User: One feature stands out at this site: an aspartate in an exposed loop, with several binder lysines modelled around it. The target is an Lrp/AsnC family transcriptional regulator from Halobacteria, and the binder is an antibody Fv with an H: and an L: chain.
Target sequence: MVTAYVMIKANTANVKQLSDAIHGVDAVESCHIVAGDVDLIAKLTADNPDGILEVVGEELRGLEGVEETQTYLTMSEPAAT
Starting antibody, H: then L: VH: QVQLVQSGAEVKKPGSSVKVSCKASGGPRPIKAVSWVRQAPGQGLEWMGWIIPFKDTTNYAQKFQGRVIITADESSNTAYMELNSLKSEDTAVYYCAKLKFVPGKGGPPGMRYYIEIWGQGTMVTVSS VL: DIVLTQTPLSLPVSLGDQASISCRSSQSLLHSNGNTYLHWYLQKPGQSPKLLIYKASNRASGVPDRFSGSGSGTDFTLKISRVEAEDLGVYFCSQTVQTSPYTFGAGTKLELK

Here is the predicted structure of the unmutated complex.
């Protein structure tokens, strides 16, 4: 089980619809519209790192409105606060 | 591997109601979308409706509108189908089914799905 | 509603034969998003249906390559290149091009001669 955070730049005005589509992808645990250099951040889980790359390449980047993605695999679990 | 486990068989009288549960197991993520489909003995498949819990959205086949209630509890990863005012014609195996979102070109203008995984089925017998 | 018409309704075969099942739709299953929402399922006796082919031609994980789907628009075909005993059962086509309703063909029973 691996976790990744994917930073997503959108080239659509309808960021809410894109957020819903991203959230509909099975591997996506959460998706948030954010303010900053990117438009959305998605949290992904998969069995292994290759599974993360597959989801990003085949499911996320294939969505209309996704311009760019940057994937960050986690090396350790965040502490609960 | 995601599996859908449904509640056990039920015998009901006409006019009563049944509520079938469908728990997704084998994955840490909330169920994204669930459809319900029934099959009367020796017959084909009949779609009843679906739910997309994270959008709080349901859709029902016109035949069942007003009699069926589909709900989900994301915290327990369980979907439910309740069918009211039962008739003998409602005797069937009831399946829950995990929907897979179809990403790709054409993206967000209307999410589309296909049935990926079926539960084991729940026999509901309606007799007096 | 979109009607799916399967032919034949019963298909007797010998093991090792090629089998071909047709599904014809009353409306195009090509969505404006470019996807074709026609899917094939196998229901073996006493079991729930299982996905074979999604989006007309894509094999689901674990489905042998002797299964192939083809077609576009309104006319679709499922082929089994060499029928094995484990392939016997009822085959259904299904469409999900509309958000509601989803519909199924009546089924094709693949059975031994």
């Amino acid at each position: 089980m691996v976790t990744a955070y994917v930073m997503i730049k959108a080239n659509t005005a309808n960021v809410k619809q894109l957020s819903d589509a991203i959230h509909g992808v099975d591997a996506v645990e959460s998706c948030h519209i954010v303010a900053g250099d990117v438009d959305l951040i998605a949290k992904l889980t998969a069995d292994n790192p290759d599974g993360i790359l597959e989801v990003v390449g085949e499911e996320l980047r294939g969505l209309e409105g996704v311009e760019e993605t940057q994937t960050y695999l986690t090396m350790s679990e965040p502490a609960a606060t | 591997q995601v599996q859908l486990v449904q509640s056990g068989a039920e015998v009901k009288k006409p006019g009563s109601s049944v509520k079938v549960s469908c728990k997704a197991s084998g994955g840490p993520r909330p169920i994204k979308a669930v459809s319900w489909v029934r099959q009367a003995p020796g017959q084909g498949l009949e779609w009843m409706g679906w739910i997309i819990p994270f959008k709080d959205t349901t859709n029902y086949a016109q035949k069942f509108q007003g009699r069926v209630i589909i709900t989900a509890d994301e915290s327990s990863n369980t979907a439910y189908m309740e069918l009211n005012s039962l008739k003998s014609e409602d005797t069937a195996v009831y399946y829950c089914a995990k929907l897979k979102f179809v990403p790709g070109k054409g993206g967000p203008p209307g999410m589309r799905y296909y049935i990926e995984i079926w539960g084991q089925g729940t026999m509901v017998t309606v007799s007096s | 509603d979109i009607v799916l018409t399967q032919t034949p309704l019963s298909l007797p075969v010998s093991l090792g034969d090629q089998a071909s099942i047709s599904c014809r739709s009353s409306q195009s299953l090509l969505h404006s998003n470019g996807n074709t929402y026609l899917h094939w399922y196998l229901q073996k006796p006493g079991q729930s249906p299982k996905l074979l082919i999604y989006k007309a031609s894509n094999r689901a994980s674990g489905v042998p390559d002797r299964f192939s789907g083809s077609g576009s628009g309104t006319d679709f075909t499922l082929k089994i290149s060499r029928v094995e005993a484990e392939d016997l059962g009822v085959y259904f086509c299904s469409q999900t091009v509309q958000t509601s309703p989803y519909t199924f063909g009546a089924g094709t029973k693949l059975e031994l001669k």
What holds this complex together, and how far can I trust the answer?

Model: Every structure and outcome here is computed, not measured, so any predicted effect on binding may be wrong. Numbers run sequentially along each chain, and residues without a prefix belong to the target.

The aspartate is Asp26. H:Lys98 and H:Lys100 in CDR-H3 form salt bridges with it, and H:Lys100 also reaches Glu59. H:Lys32 in CDR-H1 hydrogen-bonds to the backbone of His23 and Val28. Beside this charged area, H:Phe101 packs on Ala21, Gly24, Val25 and Leu63, while H:Met111 covers Asp20 and Ala21. The modelled contacts all come from the H: chain, none from L:.

User: Take the first variant: H:Phe54Tyr in CDR-H2, with H:Phe101Lys and H:Glu116Leu in CDR-H3. How would you characterise its impact on the bound state?

Model: The bound state is predicted to be strongly destabilised, so the start remains the running best. H:Phe54 packs on Asp20, His23 and Gly24, H:Phe101 fills its mostly nonpolar patch, and H:Glu116 sits near Asp26, a like charge. With the swaps, the model finds no placement it trusts, so no new contacts can be read. A charged lysine in the nonpolar patch is a plausible cause, but the three swaps aren't separated.

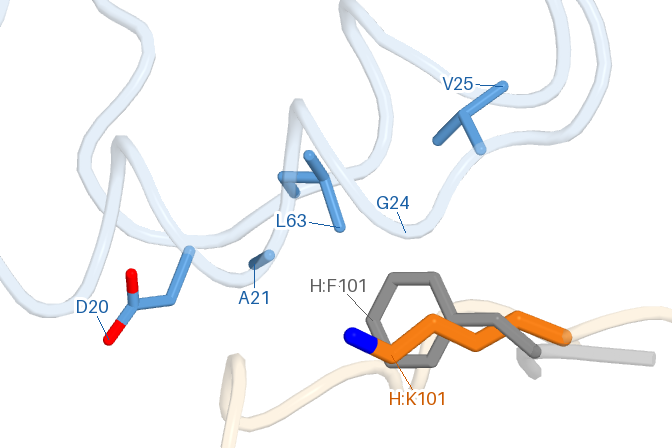
H:Phe101Lys near Asp20, Ala21, Gly24, Val25 and Leu63, with the old side chain in gray, the new one in orange and the target's residues in blue. Throughout, dashed lines are the polar contacts of just the one model drawn; the discussion ignores those that don't recur across predictions.

User: Next, H:Arg29Gln in CDR-H1 together with H:Phe54Tyr. Is the pair expected to be affinity-enhancing or affinity-reducing?

Model: Expected to be enhancing, and both swaps carry forward into the running best. H:Arg29 hydrogen-bonds to the Asp26 backbone and to Thr45 and packs on Ala27; H:Gln29 keeps only the Ala27 packing. H:Tyr54 still packs on His23 and Gly24, and its side chain now hydrogen-bonds to the backbone of Asp20 and Gly24. The tyrosine's added polar group may account for the gain, though the pair is tested together.

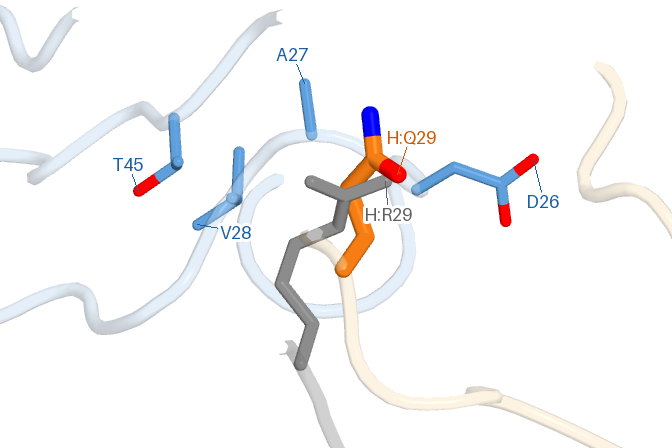
H:Arg29Gln near Asp26, Ala27, Val28 and Thr45.

User: From there, good or bad for binding: H:Tyr54Lys, H:Lys98Thr and H:Gly104Glu?

Model: Bad, and by a wide margin in the predictions; the running best stays. H:Tyr54 has the contacts just described, H:Lys98 bridges to Asp26, and the backbone of H:Gly104 hydrogen-bonds with that of Glu64. The variant has no dependable modelled pose. Threonine cannot replace lysine's positive charge opposite Asp26, which probably hurts, but the share of each swap is unknown.

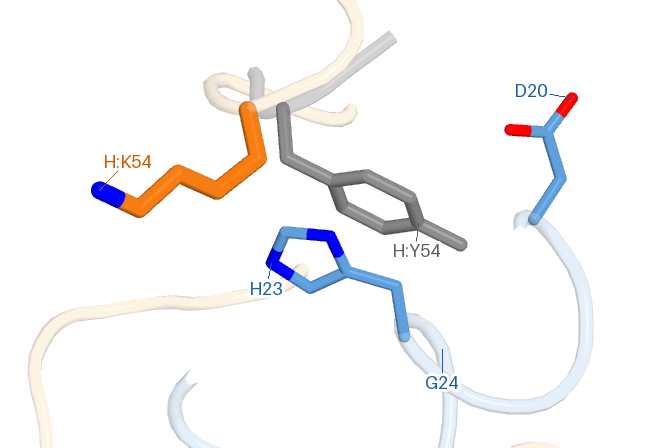
H:Tyr54Lys, laid onto the earlier design's pose, near Asp20, His23 and Gly24.

User: Now H:Pro28Ala in CDR-H1, H:Tyr54His, and H:Gly110Ala in CDR-H3. In which direction does this shift affinity for the target?

Model: Neither direction; predicted affinity is about unchanged, and the running best stays. H:Ala28 packs on Thr45 as the proline does, and position 110 has no steady contact either way. H:His54 keeps the His23 packing but loses the hydrogen bonds to Asp20 and Gly24. Elsewhere, H:Lys55 gains a salt bridge with Asp20, and H:Lys105 packs on Leu63 and Glu64. Those gains may offset the loss.

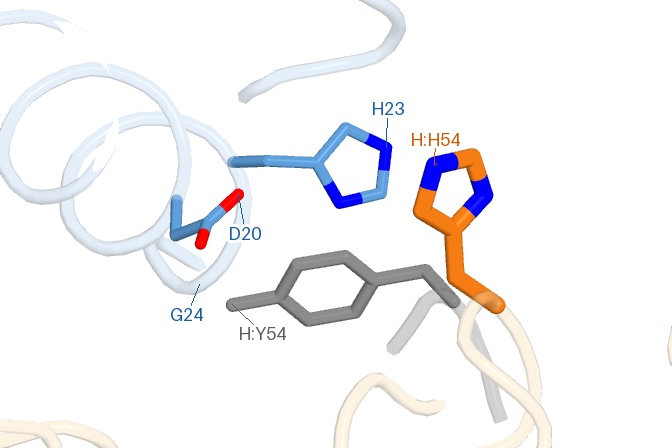
H:Tyr54His near Asp20, His23 and Gly24.

User: What about H:Gln29Arg, H:Lys100Arg and H:Met111Gly? How is the bound state affected?

Model: It is predicted to be strongly destabilised, so nothing carries over. H:Gln29 packs on Ala27, H:Lys100 bridges to Asp26 and Glu59, and H:Met111 packs on Asp20 and Ala21. The variant's binding arrangement can't be modelled with confidence. H:Lys100Arg keeps the positive charge, whereas glycine removes the whole methionine side chain, making position 111 the likelier weak point. That remains an inference from a triple swap.

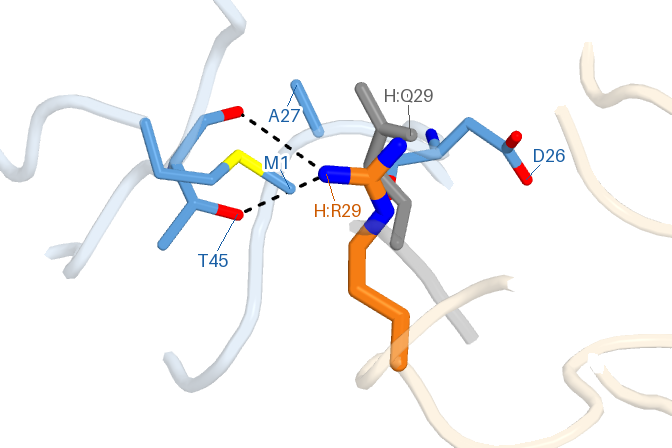
H:Gln29Arg near Met1, Asp26, Ala27 and Thr45.

User: H:Gly104Asn on its own, then. Enhancing or reducing?

Model: Expected to be neither, so the running best keeps glycine. The backbone at 104 still hydrogen-bonds with the backbone of Glu64 and also gains one with Gly62. The extra bond brings no predicted benefit, and the contacts don't show why.

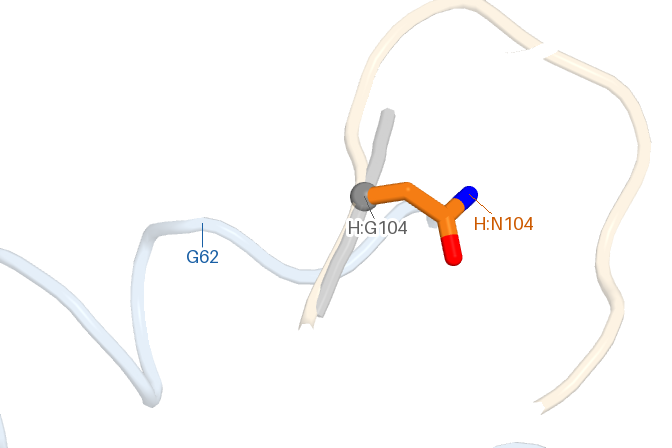
H:Gly104Asn near Gly62.

User: And its neighbour, H:Lys105Tyr, also alone: good or bad?

Model: Neither good nor bad in the predictions; the running best stays. The lysine side chain hydrogen-bonds to the backbone of Arg61 and packs on Gly62. Tyrosine gives up both and makes only a light contact with Glu64. The lysine's contacts here seem dispensable, at least one swap at a time.

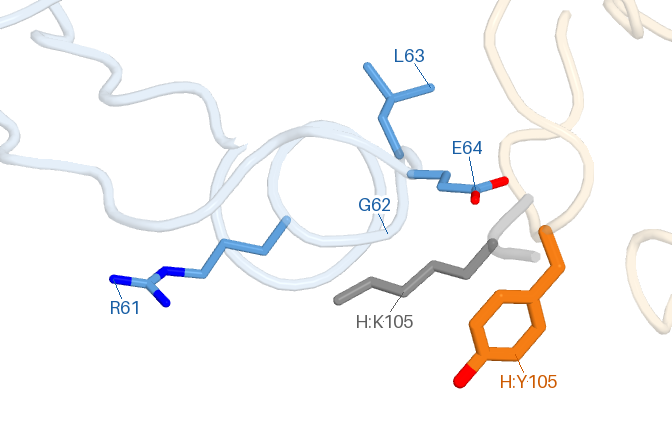
H:Lys105Tyr near Arg61, Gly62, Leu63 and Glu64.

User: Which way does affinity move with H:Pro30Ile in CDR-H1 plus H:Gly104Leu and H:Gly107Leu in CDR-H3?

Model: Downward; affinity is predicted to drop, and the running best stays. Position 30 has no steady contact before or after. H:Leu104 loses the backbone bond with Glu64, while H:Leu107 gains packing on Thr12 and Glu64. H:Tyr54 and H:Pro108 also gain packing, on Asp20 and Gln17. Against that, H:Gln29 loses Ala27, H:Lys100 its bridge to Glu59, and H:Lys105 its bond to Arg61. The added packing probably doesn't repay the lost polar contacts.

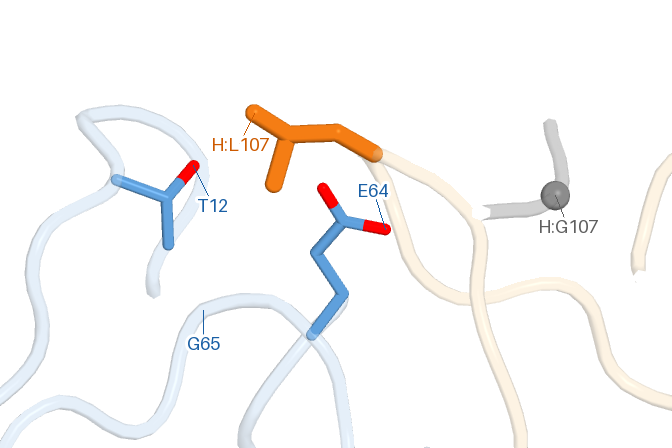
H:Gly107Leu near Thr12, Glu64 and Gly65, with the old binder laid onto the new pose.

User: Try H:Lys32Phe with H:Phe101His. What happens to the bound state?

Model: It is predicted to be strongly destabilised, and the running best is unchanged. H:Lys32 hydrogen-bonds to the backbone of His23 and Val28 and packs on His23, Gly24 and Asp26; H:Phe101 packs on Ala21, Gly24, Val25 and Leu63. The model has no reliable pose for the variant. Phenylalanine lacks the lysine's charge and hydrogen-bonding ability, and histidine is more polar than phenylalanine, so either swap could be responsible.

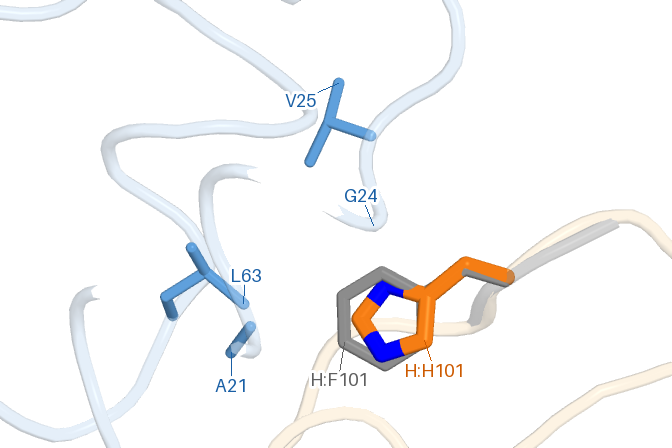
H:Phe101His, laid onto the earlier design's pose, near Ala21, Gly24, Val25 and Leu63.

User: Are H:Lys98Leu, H:Gly106Tyr and H:Pro108Lys, all in CDR-H3, enhancing or reducing as a set?

Model: Expected to be strongly reducing, so the running best stays. H:Lys98 has its salt bridge with Asp26, H:Gly106 lies lightly against Glu64, and H:Pro108 has no steady contact. No trustworthy pose emerges with the swaps. Leucine cannot pair with Asp26, a likely part of the problem, although the other two swaps aren't cleared.

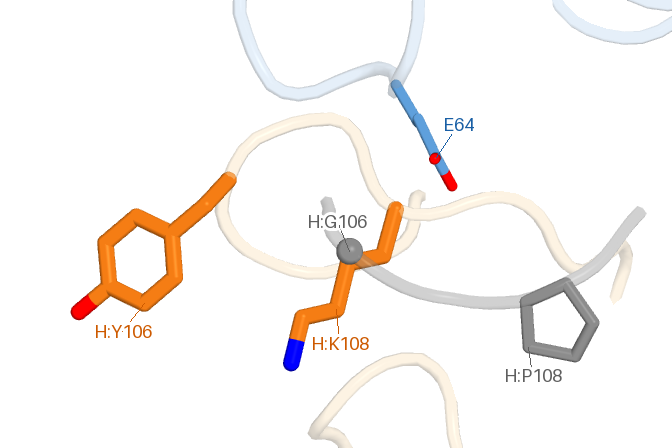
H:Gly106Tyr and H:Pro108Lys, laid onto the earlier design's pose, near Glu64.

User: H:Lys55Arg in CDR-H2, with H:Gly104Arg and H:Lys105Tyr. Good or bad?

Model: Bad, again by a wide margin in the predictions, and the running best holds. H:Arg55 touches Asp20 as lightly as the lysine does. H:Arg104 swaps the backbone bond with Glu64 for packing and a salt bridge with it. H:Tyr105 loses the Arg61 bond but keeps slight contact with Glu58 and Gly62, and H:Lys32 gains a hydrogen bond to His23. H:Lys105Tyr alone is neutral, so the trouble probably lies in the other swaps or the combination. The contacts don't account for so large a drop.

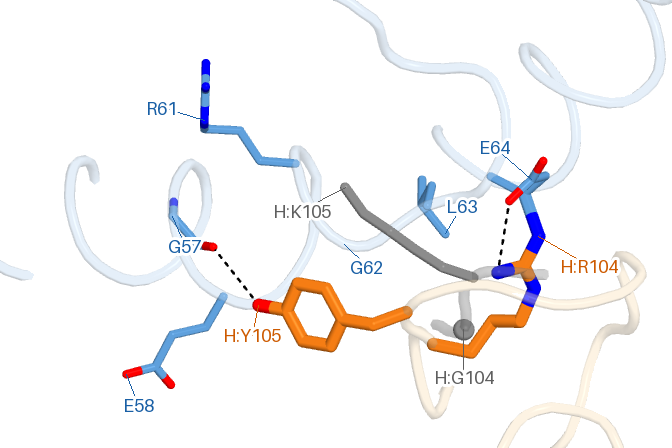
H:Lys105Tyr and H:Gly104Arg near Gly57, Glu58, Arg61, Gly62, Leu63 and Glu64.

User: Now H:Met111Ala by itself. Which direction?

Model: Downward; affinity is predicted to drop sharply, so methionine stays. Its side chain packs on Asp20 and Ala21, whereas alanine has no steady target contact. H:Lys105 also loses its bond to the Arg61 backbone. As a single swap, this isolates position 111: the small side chain probably leaves the surface uncovered.

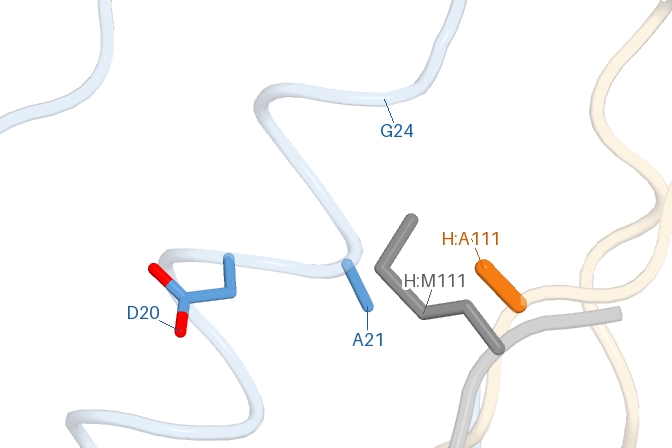
H:Met111Ala near Asp20, Ala21 and Gly24.

User: Suppose positions 29 and 54 go back to their starting residues, H:Gln29Arg and H:Tyr54Phe, with H:Lys105Tyr added. How does the bound state respond?

Model: It is predicted to be destabilised, and the running best stays. H:Arg29 regains its bond to the Asp26 backbone and keeps the Ala27 packing. H:Phe54 packs on Asp20, His23 and Gly24 but lacks tyrosine's hydrogen bonds. H:Tyr105 only grazes Gly62, H:Pro28 loses Thr45, and H:Gly104 loses its Glu64 bond. Since H:Lys105Tyr is neutral alone, the result fits a preference for the glutamine and tyrosine pair, without saying which matters more.

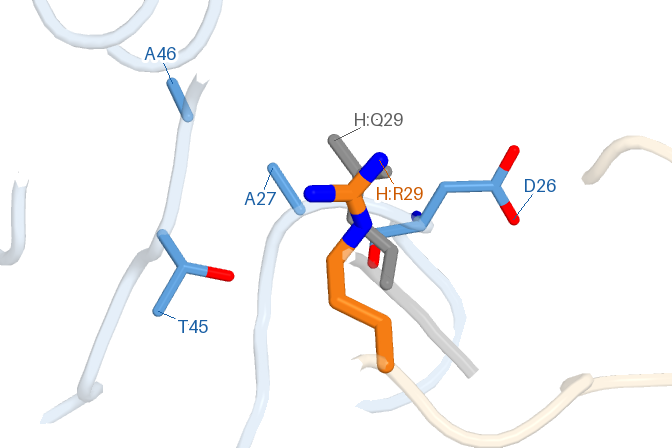
H:Gln29Arg near Asp26, Ala27, Thr45 and Ala46.

User: Back to position 104, with H:Gly104Ser alone. Enhancing or reducing?

Model: Expected to be enhancing, so serine joins the running best. The backbone at 104 keeps its bond with Glu64 and gains one with Gly62. H:Gly104Asn shows the same contacts without a predicted gain, so they don't explain serine's advantage.

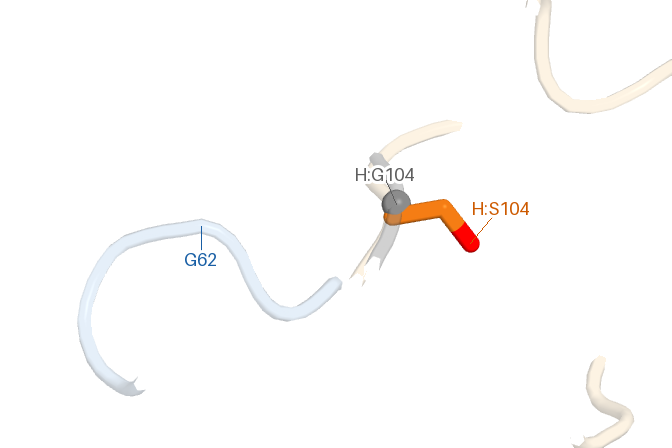
H:Gly104Ser near Gly62.

User: On that design, is it good or bad to make H:Pro28Ile, H:Lys100Arg and H:Gly107Asp?

Model: Neither good nor bad, by prediction; the running best stays. H:Ile28 extends the proline's Thr45 packing to Met1 and Ala46. H:Arg100 keeps the salt bridges with Asp26 and Glu59, as its like charge would suggest. H:Asp107 only skims Glu64, where glycine has no steady contact. The wider isoleucine packing doesn't translate into a predicted gain for this set.

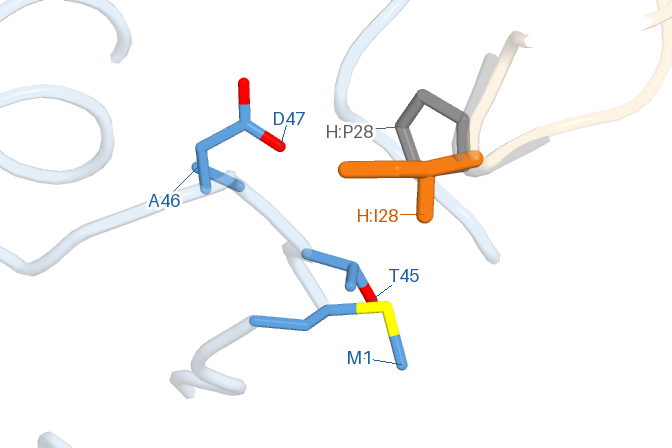
H:Pro28Ile near Met1, Thr45, Ala46 and Asp47.

User: And H:Pro28Ile with H:Met111Leu: which way does affinity go?

Model: Downward; affinity is predicted to drop, and the running best stays. H:Ile28 makes the same wider contacts, H:Lys55 gains a salt bridge with Asp20, and H:Pro109 packs on Leu18. But H:Leu111 keeps Ala21 and loses Asp20, while H:Ser104 loses both backbone bonds and H:Lys105 its bond to Arg61. Leucine's different shape probably fits less well than methionine's, though the swap isn't isolated.

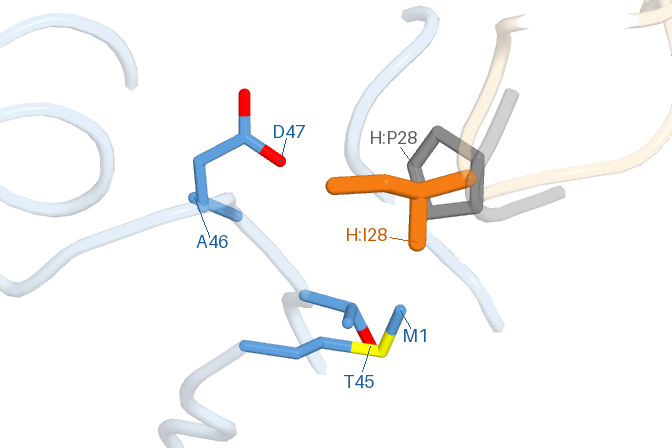
H:Pro28Ile, from the variant with H:Met111Leu, near Met1, Thr45, Ala46 and Asp47.

User: Then H:Pro28Ile, H:Ser104Asn and H:Gly107Asp together. What is the effect on the bound state?

Model: It is predicted to be stabilised, and all three swaps enter the running best. H:Ile28 packs on Met1, Thr45 and Ala46. H:Asn104 keeps the backbone bond with Glu64 but not Gly62, and H:Asp107 packs on Glu64. H:Lys55 gains a salt bridge with Asp20, H:Lys105 packs on Glu64, and H:Pro108 on Asn14; the H:Gly106 backbone loses a bond to Glu64. The new Asp20 bridge may help, but no single swap can take the credit.

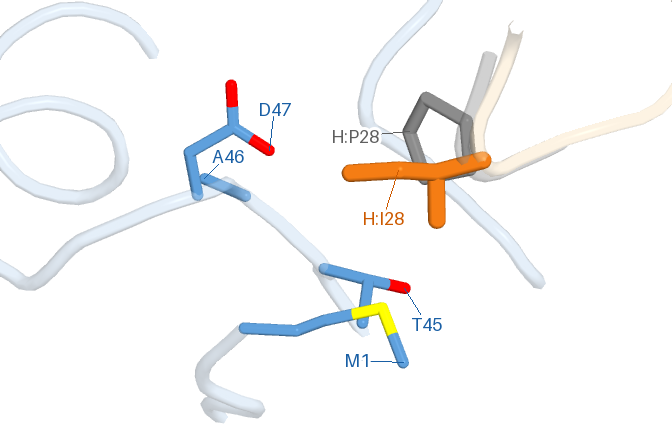
H:Pro28Ile, from the variant with H:Ser104Asn and H:Gly107Asp, near Met1, Thr45, Ala46 and Asp47.

User: On top of that, are H:Pro103Leu and H:Gly106Phe enhancing or reducing?

Model: Expected to be strongly reducing, so neither is kept. H:Leu103 still packs on Glu59 and Leu63 like the proline, and H:Phe106 touches Glu64 as lightly as glycine. What disappears is the H:Asn104 backbone bond with Glu64 and the H:Pro109 packing on Leu63. Those losses may contribute, but they hardly explain the size of the drop.

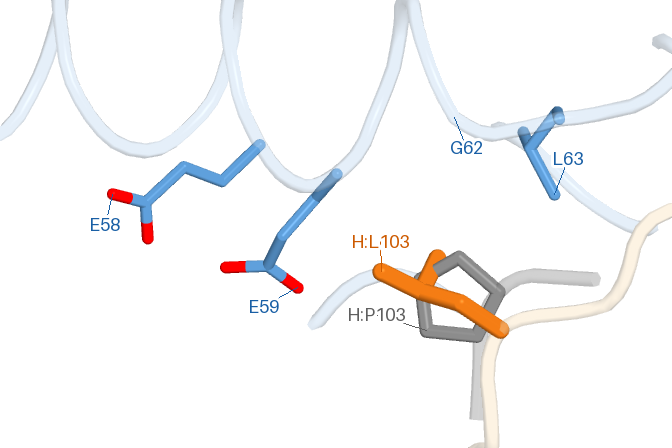
H:Pro103Leu near Glu58, Glu59, Gly62 and Leu63.

User: So which design comes out on top, and what does this target want from a binder?

Model: The overall best carries H:Pro28Ile, H:Arg29Gln, H:Phe54Tyr, H:Gly104Asn and H:Gly107Asp, and is predicted to bind far better than the start.
Best design, H: then L: VH: QVQLVQSGAEVKKPGSSVKVSCKASGGIQPIKAVSWVRQAPGQGLEWMGWIIPYKDTTNYAQKFQGRVIITADESSNTAYMELNSLKSEDTAVYYCAKLKFVPNKGDPPGMRYYIEIWGQGTMVTVSS VL: DIVLTQTPLSLPVSLGDQASISCRSSQSLLHSNGNTYLHWYLQKPGQSPKLLIYKASNRASGVPDRFSGSGSGTDFTLKISRVEAEDLGVYFCSQTVQTSPYTFGAGTKLELK

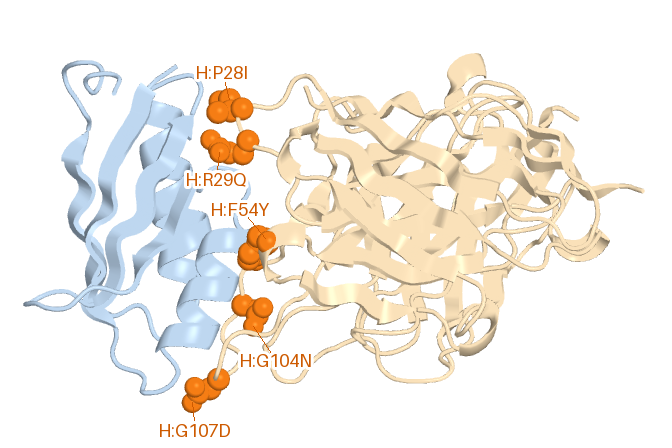
The whole final complex, with the target in pale blue, the binder in pale orange and the side chains that differ from the start as orange spheres.

Model: The predictions favor positive side chains around the acidic loop: lysine at H:32, H:98 and H:100. Uncharged replacements at H:32 and H:98 appear only in variants that fall far behind, always with other swaps. Arginine at H:100 is tolerated in one set and present in one failure.

They also favor a snug nonpolar core. Methionine at H:111 has the clearest support, because alanine alone is sharply worse; glycine and leucine also appear in losing sets. Phenylalanine at H:101 suits its patch, and lysine or histidine there accompanies large predicted losses.

At H:54, an aromatic residue that can also hydrogen-bond looks best, with tyrosine supported alongside glutamine at H:29. At H:104, serine improves on glycine when tested alone and asparagine is neutral alone; leucine, glutamate and arginine occur only in losing sets. H:105 is more forgiving, since tyrosine alone changes little. Isoleucine at H:28 widens the packing, yet its sets come out better, level and worse, so its own value is unsettled, as is that of aspartate at H:107.

What the predictions advise against is trimming H:Met111, putting charge into the H:Phe101 patch, or giving up the lysines facing Asp26. They also caution against counting contacts as proof: several variants gain some and still fall behind.